# Designing a minibinder against DNA polymerase subunit beta

The target is DNA polymerase subunit beta from Geminocystaceae, or possibly one domain of it.

Target sequence: MLLLSHSEIEQRLKISLNQLFDICQQYNIKEMALFGSILRDDFNNKSDIDFLISFQPNTPQGLLTISKLKSHLESLLNYPVDITIKDSLKDGDNWIRRNEILNTAQTIYE

Starting binder sequence: SPAAEAEANRQQDSAAEKFRRALAENGGVVGDDAVNQLKRELGAVIKRFGIPRKIVRLIVEQIEKQLTPKFPKAKEYLAKVEDFLLN

Every structure and outcome here is a computed prediction, and none has been confirmed by experiment.

## Helices 1 and 3 along the target's helical face

The D13Y mutant should bind the target far less avidly than the running best, which for now is the starting design. Asp13, in binder helix 1, hydrogen-bonds to the backbone of the target's Leu63. With tyrosine there, the model finds no reliable binding arrangement. A short carboxylate suits an exposed backbone NH, and a bulky ring probably cannot take its place.

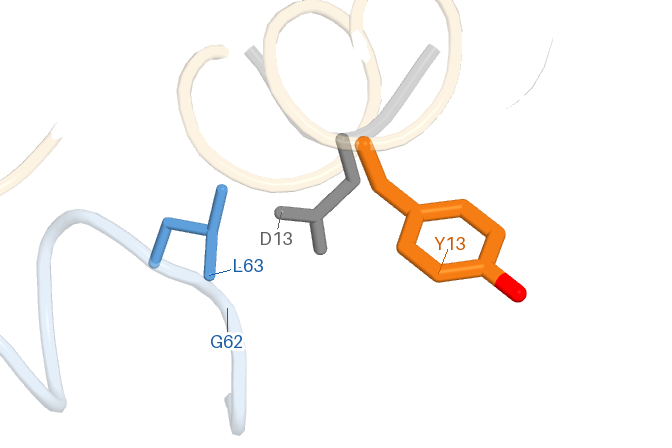
Close-up of D13Y near the target's Gly62 and Leu63, with the old side chain in gray, the new one in orange and target residues in blue. Throughout, dashed lines are the polar contacts of just the one model drawn; the text counts only contacts that most of the models share.

Predicted binding after I55V is worse than that of the running best. Ile55, in binder helix 3, rests against the target's Lys68, whose long hydrocarbon stem offers a nonpolar surface. Valine keeps this contact but is one carbon smaller, so it presumably fills the space less well.

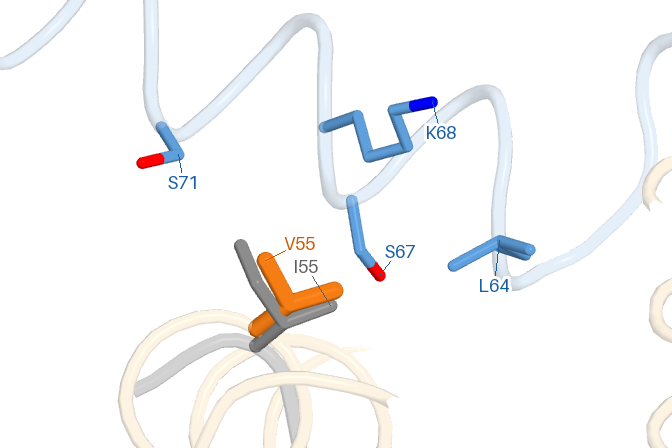
I55V beside the target's Leu64, Ser67, Lys68 and Ser71.

The model says L58M weakens the interface with the target. Leu58, a turn further along helix 3, lies against the target's Ser67, Lys70 and Ser71, and methionine reaches the same residues. The contacts alone do not explain the loss, though a flexible methionine may cost more to hold in place than a branched leucine.

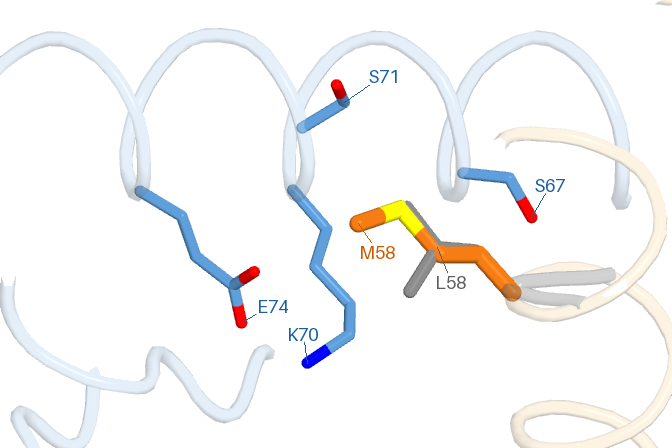
L58M with the target's Ser67, Lys70, Ser71 and Glu74.

The I55A mutant should bind much less avidly than the running best. Alanine cuts the side chain that meets the target's Lys68 down to a methyl group, and the complex is no longer predicted with confidence. Taken with the valine result, this suggests that the penalty grows as nonpolar bulk is removed from position 55.

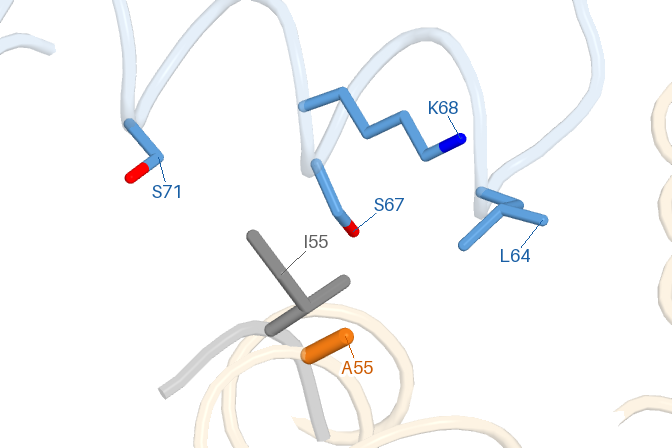
I55A facing the target's Leu64, Ser67, Lys68 and Ser71.

Computed binding after A16P is far worse than that of the running best. Ala16, in binder helix 1, only grazes the target's Leu63, yet the proline mutant has no dependable docked structure. Proline lacks the backbone NH that a helix needs, so it likely distorts the segment that positions the binder's Asn9, Gln12 and Asp13.

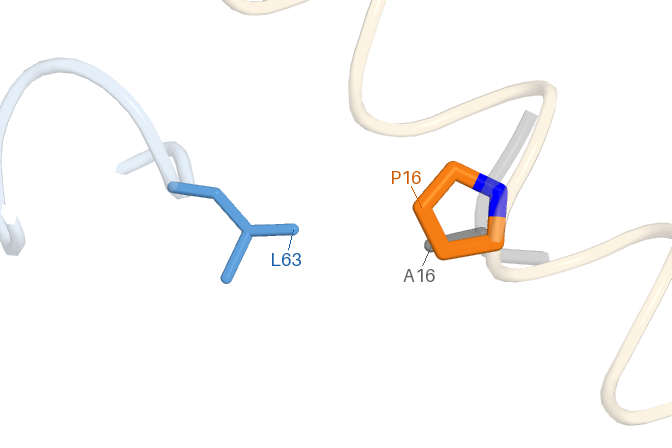
A16P near the target's Leu63.

## The target's Gly62 to Thr65 segment and its surroundings

The model says Q66L leaves the interface essentially intact, and the running best stays as it is. Gln66, in binder helix 3, brushes the target's Leu63, and leucine comes no closer to real packing. A more hydrophobic side chain seems to offer little where it hardly reaches the target.

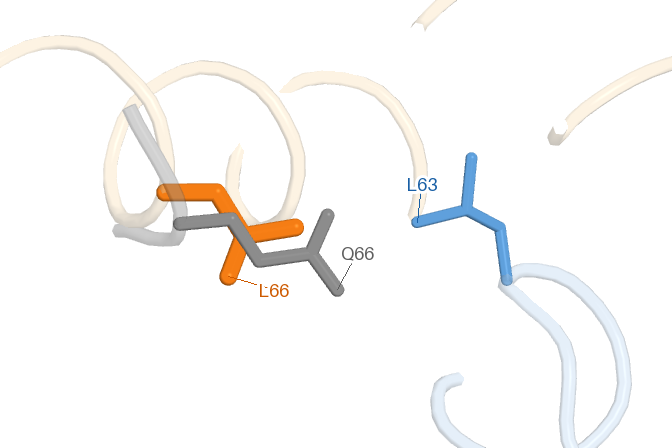
Q66L near the target's Leu63.

The N9V mutant should bind far less avidly than the running best. Asn9, in binder helix 1, sits against the target's Gly62 and hydrogen-bonds to the backbone of Leu63, Leu64 and Thr65, as well as to the Thr65 side chain. It resembles a cap on the start of the target's helix, where backbone NH groups need partners. Valine cannot supply these bonds, which probably explains why no convincing complex emerges.

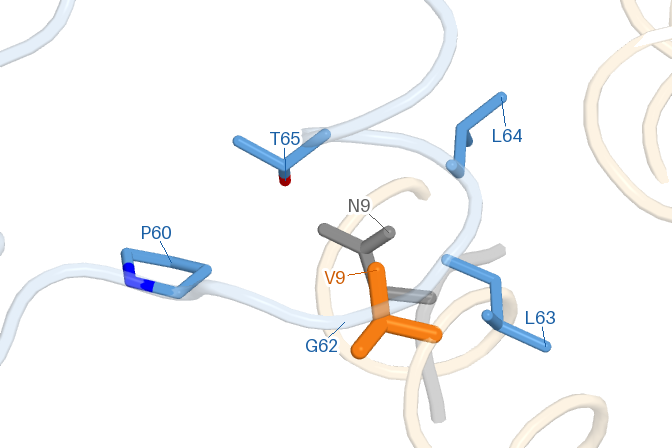
N9V with the target's Pro60, Gly62, Leu63, Leu64 and Thr65.

Modelled binding after N9D is worse than that of the running best. Aspartate preserves the hydrogen bonds of Asn9, adds one to the backbone of the target's Gly62 and also touches Leu64. Meanwhile, the binder's Glu5 loses its hydrogen bond to the target's Thr65. Burying a charge, or placing it close to Glu5, may cost more than the new contacts return.

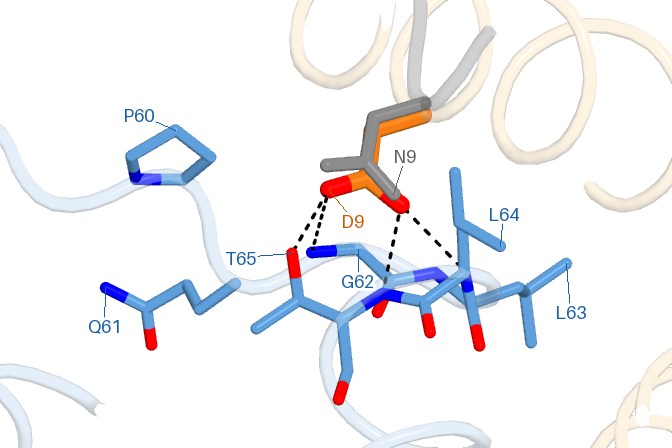
N9D beside the target's Pro60 through Thr65.

The model says I59L severely weakens the interface. Ile59, in binder helix 3, nestles against the target's Leu63 and Leu64, while its backbone hydrogen-bonds to Ser67. The leucine mutant cannot be placed on the target with confidence. These side chains have the same size but branch at different carbons, so the site appears to select for shape as well as hydrophobicity.

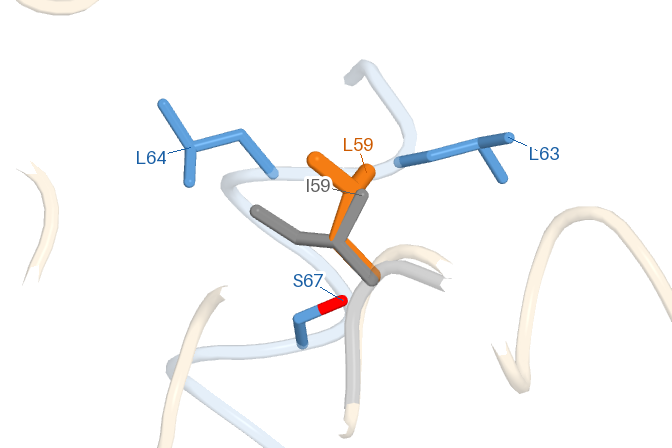
I59L with the target's Leu63, Leu64 and Ser67.

The K70A mutant should bind about as well as the running best, and it is not carried forward. The binder's Lys70, in helix 3, makes only glancing contact with the target's Asp93, and alanine makes no lasting contact with the target. Opposite charges at an exposed edge are screened by water, which may be why this pair matters so little.

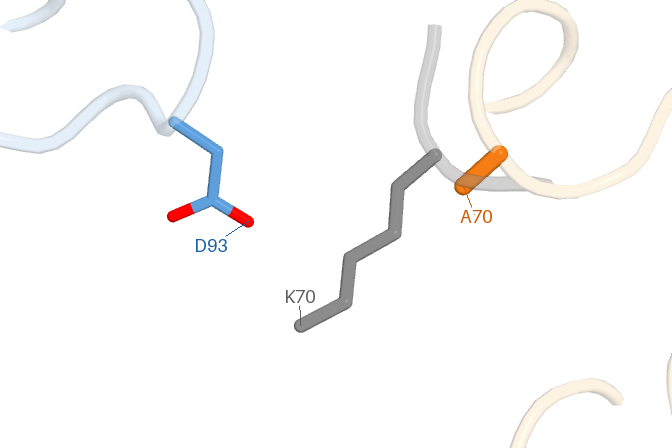
Binder mutation K70A near the target's Asp93.

## The target's leucine pair and the rim near Lys70

Predicted binding after Q12L is far better than that of the running best, and this mutant takes its place. Gln12, in binder helix 1, lies against the target's Leu63 and hydrogen-bonds to the backbone of Leu64. Leucine gives up that bond and packs against both leucines. Nearby, the binder's Asn9 gains contact with Leu64 as Ile59 loses it. Covering this greasy patch with a nonpolar side chain appears to be worth more than the hydrogen bond.

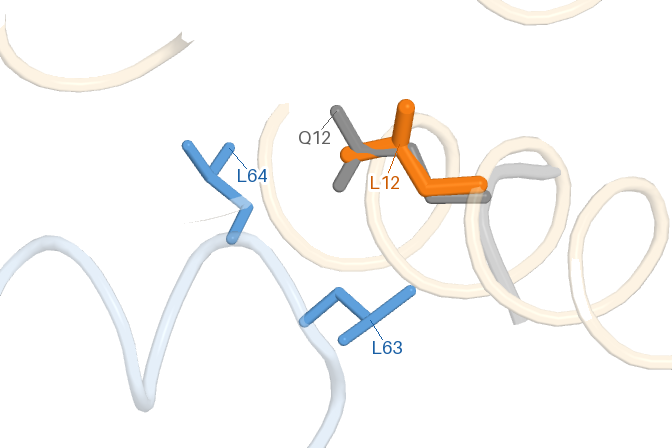
Q12L with the target's Leu63 and Leu64.

The model says Q62S leaves the interface about as strong as before, so the Q12L design remains the running best. Gln62, in binder helix 3, contacts the target's Leu63 and Ile66, whereas serine only skims Leu63. The binder's Lys65 also loses its hydrogen bond to the backbone of the target's Ile83. However, the binder's Ile55 picks up the target's Ser67 and Ile59 regains Leu64, perhaps offsetting these losses.

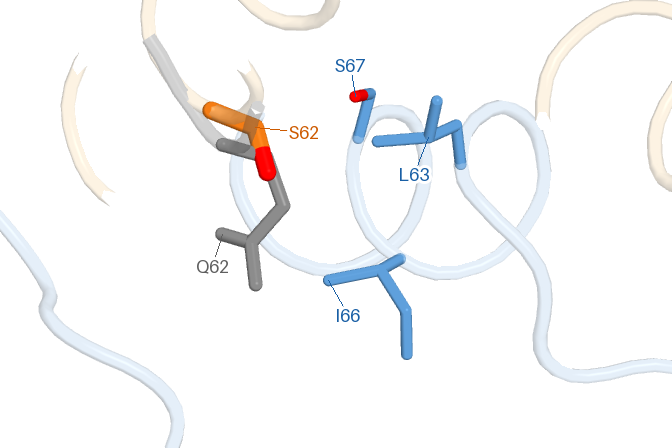
Q62S near the target's Leu63, Ile66 and Ser67.

The E61Q mutant should bind much as the running best does, and it is not kept. Glu61, in binder helix 3, sits at the limit of contact with the target's Lys70, as does the glutamine that replaces it. Removing the negative charge has no clear effect, suggesting that the two residues form no important ion pair.

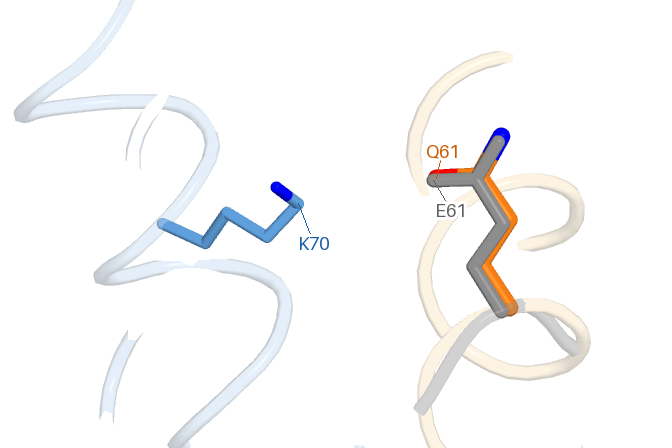
E61Q near the target's Lys70.

Computed binding after L12F is on par with that of the running best, so leucine stays. Phenylalanine covers the target's Leu63 and Leu64 as leucine does, and the binder's Ile59 recovers its contact with Leu64. The patch seems to accommodate a larger nonpolar side chain without rewarding the extra size.

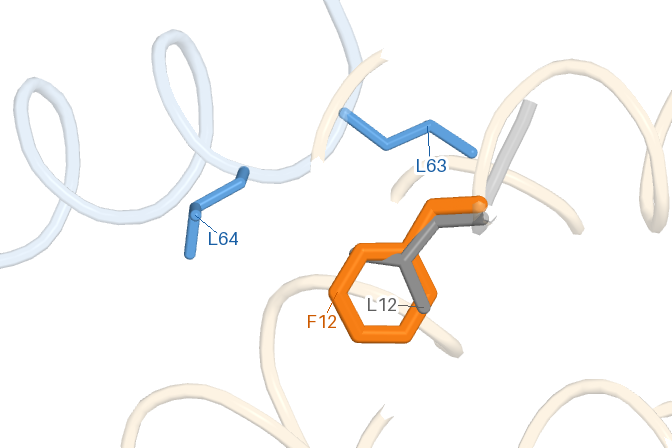
L12F with the target's Leu63 and Leu64.

## The target's surface from Leu63 to Ser71 and the adjoining strand

The model says I55F weakens the interface. Where the binder's isoleucine touches the target's Lys68, phenylalanine spreads across Ser67, Lys68 and Ser71. The broader contact does not help, possibly because a rigid ring fits poorly between the helices. Since smaller residues also fare worse, position 55 appears to need a closely matched size.

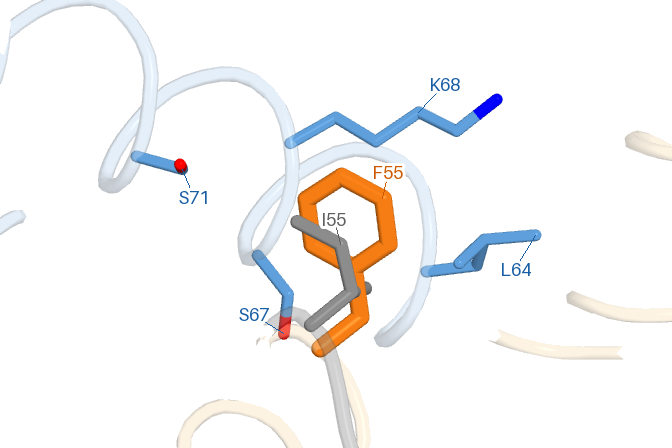
I55F beside the target's Leu64, Ser67, Lys68 and Ser71.

The I55R mutant should bind far less avidly than the running best. Arginine extends the contact with the target's Lys68 to Leu64 and Ser67, and hydrogen-bonds to Ser71 and the Ser67 backbone. The binder's Gln62 also gains a bond to the backbone of the target's Ile83. But the binder loses the hydrogen bonds from Glu5 to Thr65 and from the Ile59 backbone to Ser67, along with the packing of Ile51 on Leu64. A long, positive side chain beside Lys68 probably unsettles the surrounding fit.

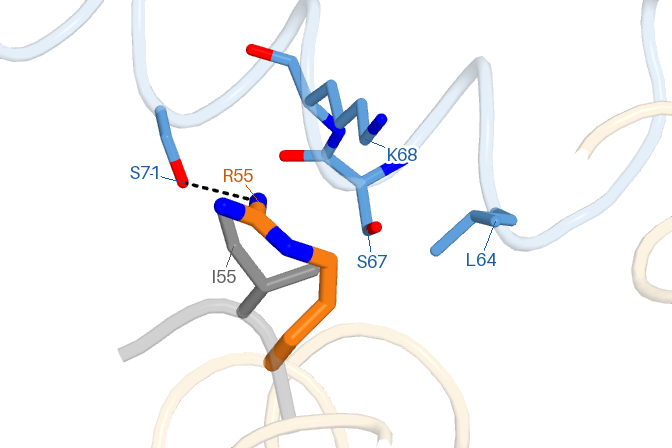
I55R amid the target's Leu64, Ser67, Lys68 and Ser71.

Modelled binding after L12Y is far worse than that of the running best. The binder's Leu12 covers the target's Leu63 and Leu64, but tyrosine yields no trustworthy bound structure. It differs from the tolerated phenylalanine only by a hydroxyl group, which may clash or become buried without a hydrogen-bonding partner.

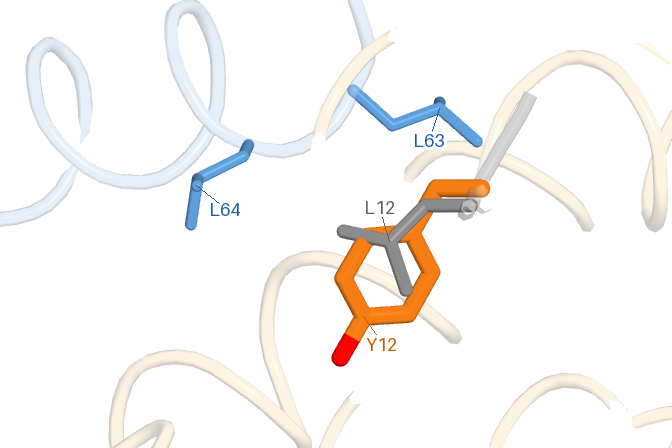
L12Y with the target's Leu63 and Leu64.

The model says Q62R strengthens the interface, and the mutant becomes the running best. Arginine keeps the contacts of the binder's Gln62 with the target's Leu63 and Ile66, and reaches a target strand to hydrogen-bond with the Ile83 backbone. The binder's Lys65 gives up its own bond there and lies near the like-charged Lys70 of the target, while Ile59 regains Leu64. Because serine at position 62 costs little, the gain probably comes from arginine's longer reach and its ability to bond to a backbone carbonyl.

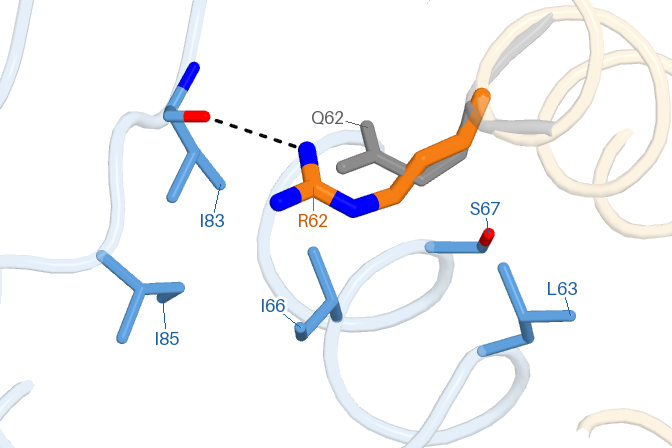
Q62R with the target's Leu63, Ile66, Ser67, Ile83 and Ile85.

## What this target wants from a binder

The best design overall carries Q12L and Q62R. It has a confidently modelled interface and is predicted to bind far better than the starting design.

Final binder sequence: SPAAEAEANRQLDSAAEKFRRALAENGGVVGDDAVNQLKRELGAVIKRFGIPRKIVRLIVERIEKQLTPKFPKAKEYLAKVEDFLLN

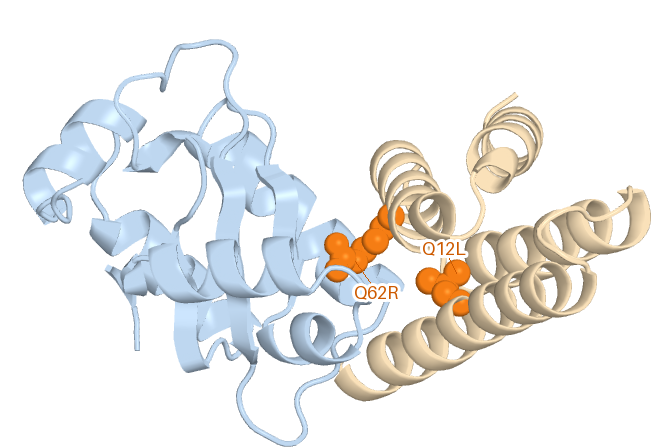
The whole final complex, with the target in pale blue, the binder in pale orange and the side chains that differ from the start as orange spheres.

The predictions favor nonpolar cover for the target's Leu63 and Leu64, with leucine or phenylalanine at binder position 12 and isoleucine at 59. Beside this patch, they favor short polar side chains, Asn9 and Asp13, that bond to the target's backbone. Along the target's helix, the binder's Ile55 and Leu58 outperform every replacement tried, and Arg62 links that helix to the strand at Ile83. The binder's Glu5, Ile51, Lys54 and Ile63 also contact the target, but their roles are untested.

The changes tried at peripheral binder positions 61, 66 and 70 make little predicted difference. The predictions argue against tyrosine at 12 or 13, proline at 16, valine or aspartate at 9, and even conservative swaps at 55, 58 and 59. Across this interface, they favor side chains that match the local shape and polarity over those that simply touch more of the target.